The surface this nanobody covers is a patch of helices and adjoining loops on a STAS domain from Akkermansiaceae, where hydrophobic side chains lie among charged ones. The structures here are computed, and every effect on binding is a prediction drawn from them rather than a measurement.

Target: MVNTDSSITYHVFDRFLWVRCANRGSFVNSSILKSIADQYVDDGGRCVVVDLEICAGVDSTFMGTMAGIARRLMPLGGSLQVATPSERSRAALESLGLDALMEIDPPTAPWRGHLDELRAELHSSDIPMDMPDLDRTKHVLDAHNTLSDISPENAEQFKYVRESLEEEIKRKS

Starting nanobody: QVQLVESGGALVQPGGSLRLSCAASGFTSNNYFMRWYRQAPGKEREWVAGMLFNTGDTSYEDSVKGRFTISRDDARNTVYLQMNSLKPEDTAVYYCNVLKGRNYWGQGTQVTVSS

Folding the sequences together gives this model.
Amino acid sequence: MVNTDSSITYHVFDRFLWVRCANRGSFVNSSILKSIADQYVDDGGRCVVVDLEICAGVDSTFMGTMAGIARRLMPLGGSLQVATPSERSRAALESLGLDALMEIDPPTAPWRGHLDELRAELHSSDIPMDMPDLDRTKHVLDAHNTLSDISPENAEQFKYVRESLEEEIKRKS
Amino acid sequence: QVQLVESGGALVQPGGSLRLSCAASGFTSNNYFMRWYRQAPGKEREWVAGMLFNTGDTSYEDSVKGRFTISRDDARNTVYLQMNSLKPEDTAVYYCNVLKGRNYWGQGTQVTVSS
């Protein structure tokens, strides 16, 4: 049986993609977030909203994936917004400098006042959580490269992780 | 307290050039996304150009690409928009914008392209 963790739910609305993460945002489900957002942008979408209301925590791979989506949107004039993060999740995003790439819980967002209606439209992704081991390692490395490019502090913080993942890729290829 | 102050807007003839400046203050780091927007009378504000200040990566809306250039002066915390080959449809109030968790806006500077 394929484990289809429904921690990621989403819907493409007229003005934005809404992606909701339940429980935890991690290297396990960050590729699902990436796949959904990439398809949306490929289709001409330009505004991505990541809903963290029921997310207990985010790791560096999930945050790096969010940063990568935001970086992809920038040259297209698009945007990434974070809706209703916990104080812990906001602090995590800000500590890695992601506030340079995204709006965090903007008070004037067009989706304000419509959260119950929007969240009622969300559906689970059919994308399987498992992926080839090499592809997962490359995904995690890409997320950490993206975080490292944000600041010298991030580059130093993730230096060992990047080196370890690079060696793992060499070993497997 | 974040402040953005635009300057350099003027009346110019079609084909002319202008350089807009945006002086930024009140930010604690260079890790922010600087953008130019413009708004013509009766129209919605539209994105023109952007630069991720930390990396220098730039991007442009299609109608200004090749004519407008965004640049920076790190020592002065100032971003410039060089506008060449100006057309009447470039007439607008130009706004400096910074993304740092939320959007910060300057007061705007008027550019008028008219013969």

Residues are numbered sequentially along each chain, not by an antibody convention. Substitutions are always in the binder, and each variant is built on and compared with the baseline, the best design so far.

Q: How does Leu99Phe/Lys100Thr in CDR3 fare?

A: It underperforms in silico by a wide margin. In the baseline, binder Leu99 rests against target Ala100, Leu101, Met102 and Glu103, while binder Lys100 forms a salt bridge with target Asp99. The variant cannot be placed reliably on the target. A bulkier ring or the missing positive charge could be responsible.

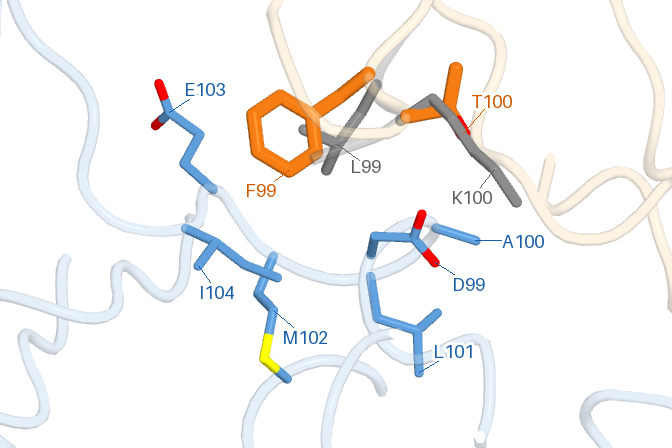
Leu99Phe/Lys100Thr laid onto the baseline's pose near target Asp99 through Ile104, with old side chains gray, new ones orange and target residues blue. The close-ups each come from a single predicted structure, whose polar contacts are dashed; some don't hold up in repeat predictions, and the text doesn't count them.

Q: What happens with Ser59Met/Gly101His, in CDR2 and CDR3?

A: The pair underperforms in silico. Met59 keeps serine's contact with target Pro75 and adds Met74. His101 retains glycine's backbone hydrogen bonds to target Asp99 and Ile104, and its ring hydrogen-bonds to Arg90 and Glu94. These extra contacts do not explain the decline, and neither substitution can be singled out.

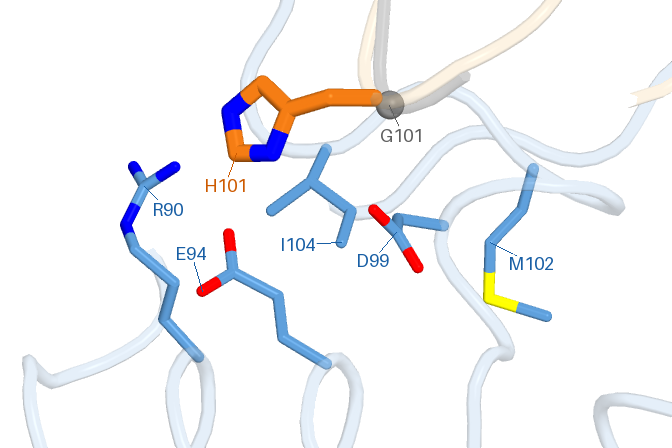
Gly101His with target Arg90, Glu94, Asp99 and Ile104.

Q: What does Asn54Lys in CDR2 do?

A: It matches the baseline in silico and is not kept. Asparagine's hydrogen bond to the backbone of target Ile150 gives way to contact with Ser151 and a salt bridge with Glu153. Elsewhere, binder Trp47 gains target Met74, but binder Asn31 and Leu52 lose target Gly97 and Leu101, respectively. Gains and losses may cancel.

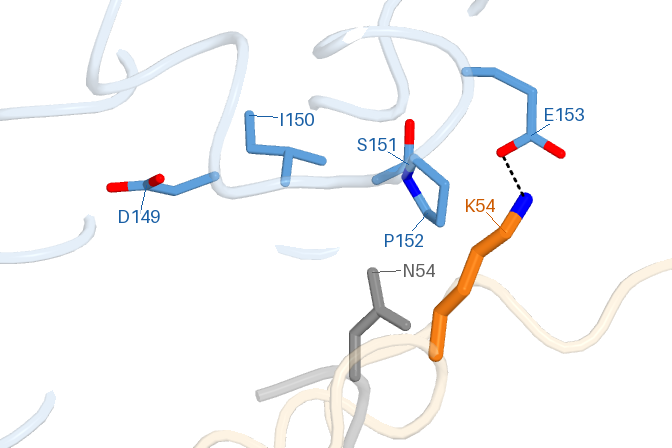
Asn54Lys with target Ile150, Ser151 and Glu153.

Q: How does Gly101Asp in CDR3 compare?

A: In silico, it underperforms badly. The backbone hydrogen bonds survive and the aspartate forms a salt bridge with target Arg90, but it also lies near the negative Glu94. Repulsion probably adds to the cost of fitting a side chain where glycine has none.

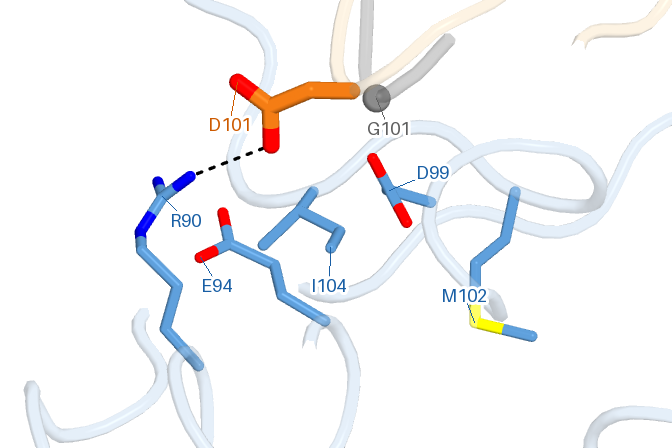
Gly101Asp with target Arg90, Glu94, Asp99 and Ile104.

Q: What comes of Tyr32Phe in CDR1?

A: This variant outperforms the baseline in silico and replaces it. With or without its hydroxyl, the ring only grazes target Ala100, so the contacts leave the gain unexplained.

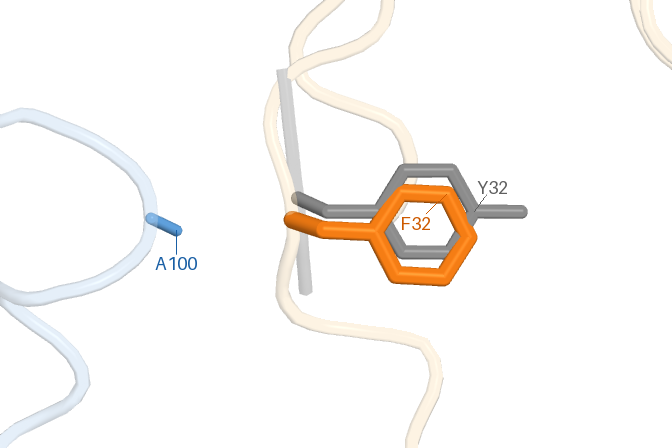
Tyr32Phe beside target Ala100.

Q: How does Gly101Trp in CDR3 fare?

A: It underperforms heavily in silico. Glycine's backbone pairs with target Asp99 and Ile104, whereas tryptophan yields no dependable binding arrangement. The largest side chain probably cannot fit where the two backbones run so close.

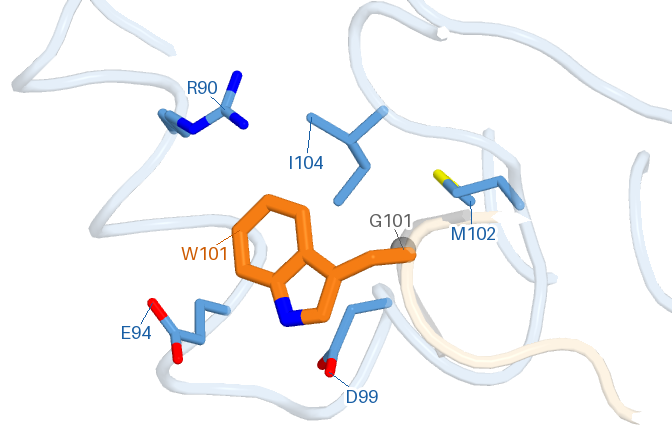
Gly101Trp with target Arg90, Glu94, Asp99 and Ile104.

Q: What happens with Thr55Ile/Asp57Glu in CDR2?

A: Together they outperform the baseline in silico, and both are carried forward. Thr55 brushes target Asp149, and Ile55 lightly touches Ile150 as well. Glu57 preserves aspartate's salt bridge with target Arg71. A little hydrophobic contact or the acid's longer reach might help, but their effects cannot be separated.

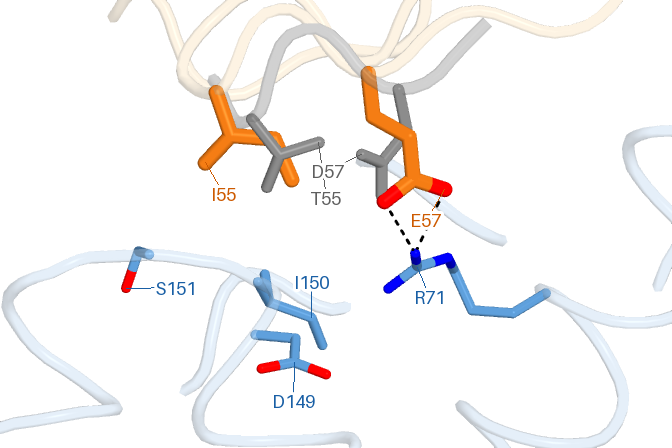
Thr55Ile/Asp57Glu with target Arg71, Asp149 and Ile150.

Q: What does Leu52Phe in CDR2 do?

A: The variant underperforms sharply in silico. Leucine nestles against target Arg71, Met74 and Leu101. Phenylalanine keeps Leu101 but trades the others for Ala100 and Ile150, which suggests that this spot needs leucine's shape as well as its hydrophobicity.

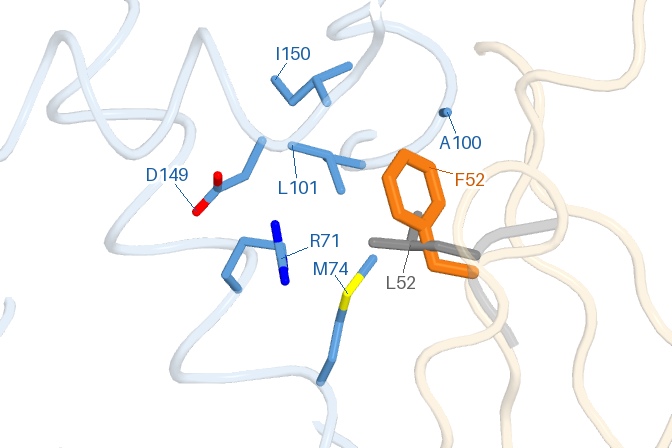
Leu52Phe with target Arg71, Met74, Ala100, Leu101 and Ile150.

Q: How does Leu52Asp/Gly101Ser, in CDR2 and CDR3, compare?

A: It underperforms in silico, again by a large margin. Asp52 swaps leucine's packing for a salt bridge with target Arg71, while binder Glu57 loses its own. Ser101 keeps the backbone hydrogen bonds. Binder Asn31 lets go of target Gly97, and new contacts form with target Pro75 and Gly78. Putting a charge on a hydrophobic patch is a plausible cause, though serine may contribute.

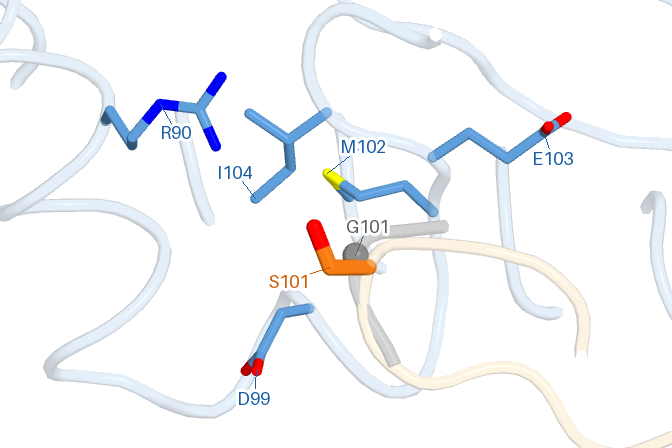
Gly101Ser with target Arg90, Asp99 and Ile104.

Q: What comes of Glu57Pro in CDR2?

A: In silico, this one underperforms severely. Proline loses the salt bridge with target Arg71 and makes no lasting contact of its own. Binder Phe53 moves against target Arg71, Leu101 and Asp149, while binder Asn31, Trp47 and Leu52 lose contacts. Besides removing the charge, proline's rigid backbone may reshape the loop.

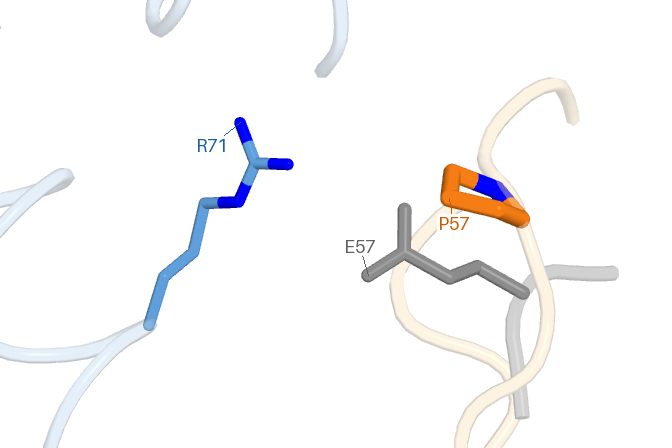
Glu57Pro beside target Arg71.

Q: How does Leu52Ala/Ser59Ala in CDR2 fare?

A: The combination greatly underperforms in silico. Ala52 keeps target Met74 but no longer reaches Arg71 or Leu101, and Ala59 adds Met74 to serine's contact with Pro75. Binder Asn31 and Asn54 also lose their hydrogen bonds to the target backbone. The gap left by leucine is a likely cause, although it is not tested alone.

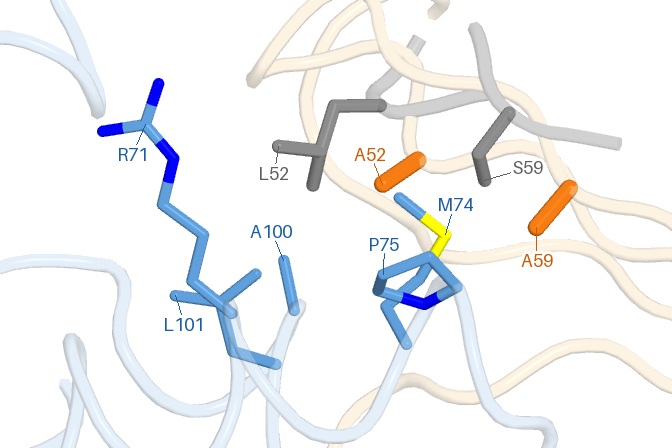
Leu52Ala/Ser59Ala with target Arg71, Met74, Pro75 and Leu101.

Q: What happens with Leu99Ala in CDR3?

A: It underperforms drastically in silico, with no reliable placement on the target. A methyl group presumably cannot fill the space that leucine occupies along target Ala100 through Glu103.

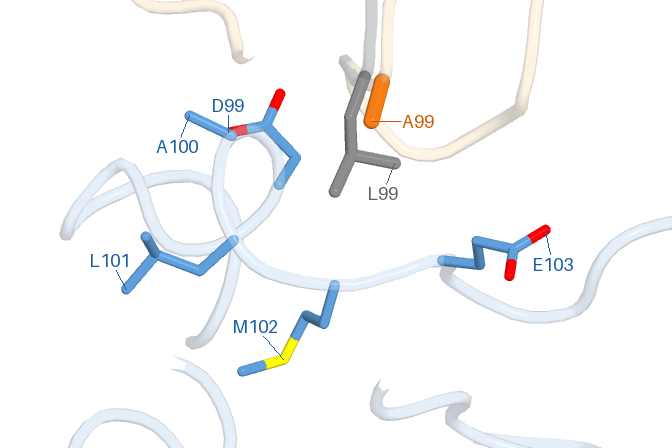
Leu99Ala with target Asp99 through Glu103.

Q: What does Phe33Asn in CDR1 do?

A: It outperforms in silico and becomes the baseline. Phenylalanine lies against target Met74, whereas the smaller, polar asparagine only skims Met74 and Ala100. Reduced contact does not itself explain the gain, though removing the ring might relieve crowding.

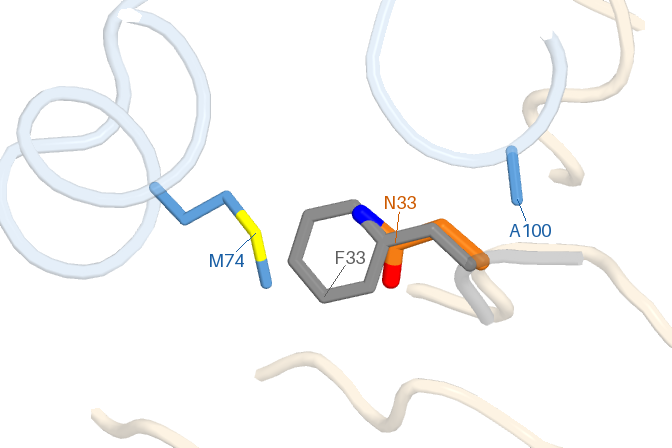
Phe33Asn with target Met74 and Ala100.

Q: How does Leu99Phe in CDR3 compare on its own?

A: It underperforms by a wide margin in silico. Leucine's seat along target Ala100 through Glu103 gives way to an uncertain placement, so this substitution is harmful even without Lys100Thr. Since alanine also fares poorly, the site seems to demand a close match in size and shape.

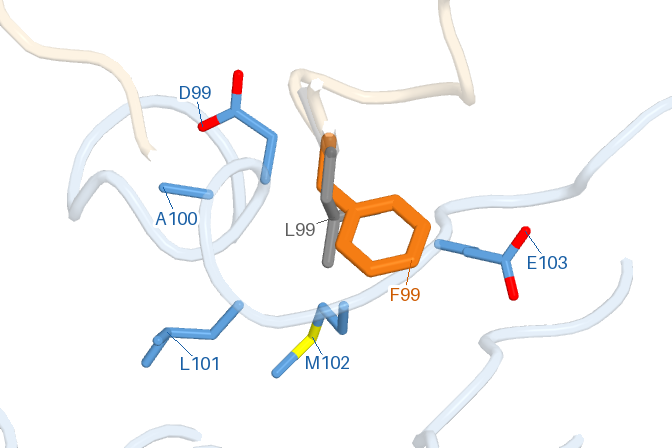
Leu99Phe with target Asp99 through Glu103.

Q: What comes of Gly101Ala/Arg102Gln in CDR3?

A: The variant draws level in silico, so the baseline stays. Ala101 keeps the backbone hydrogen bonds and presses against target Ile104, while Gln102 retains only a trace of arginine's contact with target Pro107. A methyl group appears to fit at binder position 101, though the two effects could offset each other.

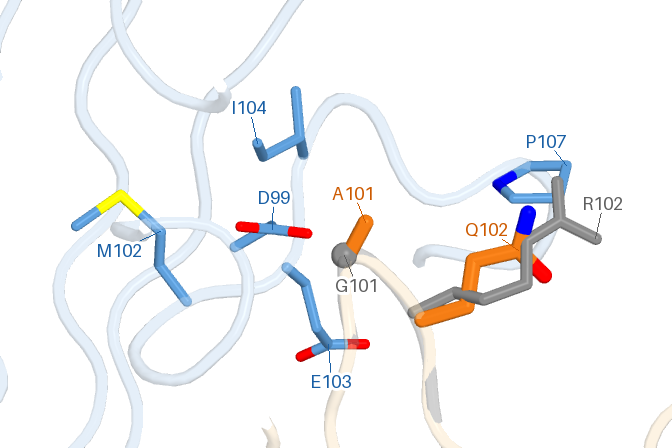
Gly101Ala/Arg102Gln with target Asp99, Ile104 and Pro107.

Q: How does Leu99Asp/Arg102Lys in CDR3 fare?

A: This pair underperforms steeply in silico. No trustworthy arrangement replaces the contacts of binder Leu99 with target Ala100 through Glu103 or of binder Arg102 with target Pro107. A short acid is probably a poor stand-in for leucine, especially near target Glu103, but the lysine's share is unknown.

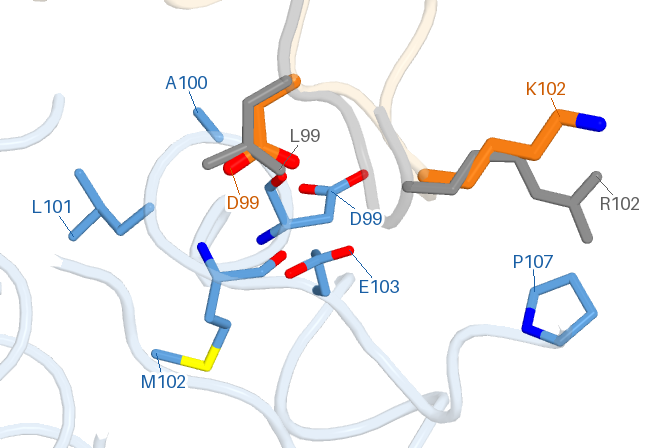
Leu99Asp/Arg102Lys laid onto the baseline's pose near target Asp99 through Glu103 and Pro107.

The best design overall carries Tyr32Phe/Phe33Asn/Thr55Ile/Asp57Glu. It far outperforms the starting nanobody in silico, and its interface is predicted with confidence.

Final nanobody: QVQLVESGGALVQPGGSLRLSCAASGFTSNNFNMRWYRQAPGKEREWVAGMLFNIGETSYEDSVKGRFTISRDDARNTVYLQMNSLKPEDTAVYYCNVLKGRNYWGQGTQVTVSS

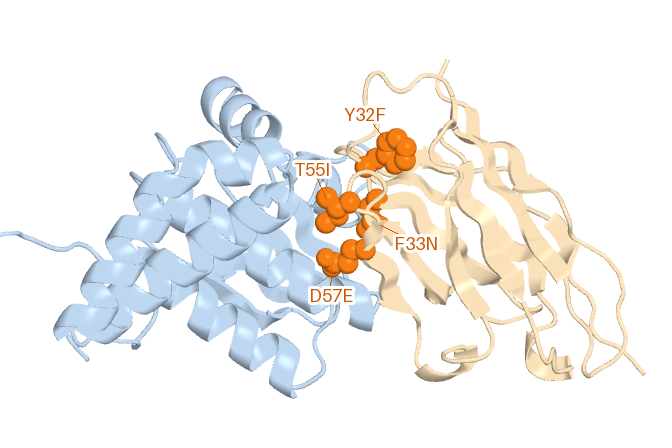
The final complex, with the target pale blue, the binder pale orange and side chains that differ from the start as orange spheres.

On this target, the predictions favor leucine at two binder positions: 52, against target Arg71, Met74 and Leu101, and 99, along target Ala100 through Glu103. Every variant with an aromatic, smaller or acidic replacement at either does much worse. Binder position 101 appears to need glycine, or perhaps alanine, where its backbone pairs with target Asp99 and Ile104. Bulk or negative charge there is best avoided.

Around this core, the predictions favor an acid rather than proline at binder position 57, facing target Arg71. The best design also keeps binder Lys100 paired with target Asp99, and hydrogen bonds from binder Asn31 and Asn103 to target Gly97 and Glu103, though none is tested alone. At the lightly touching edge, the preferred binder residues are Phe32, Asn33 and, alongside Glu57, Ile55. The predicted gains come from such peripheral or conservative substitutions, while new salt bridges bring no improvement when they displace existing contacts or sit beside a like charge.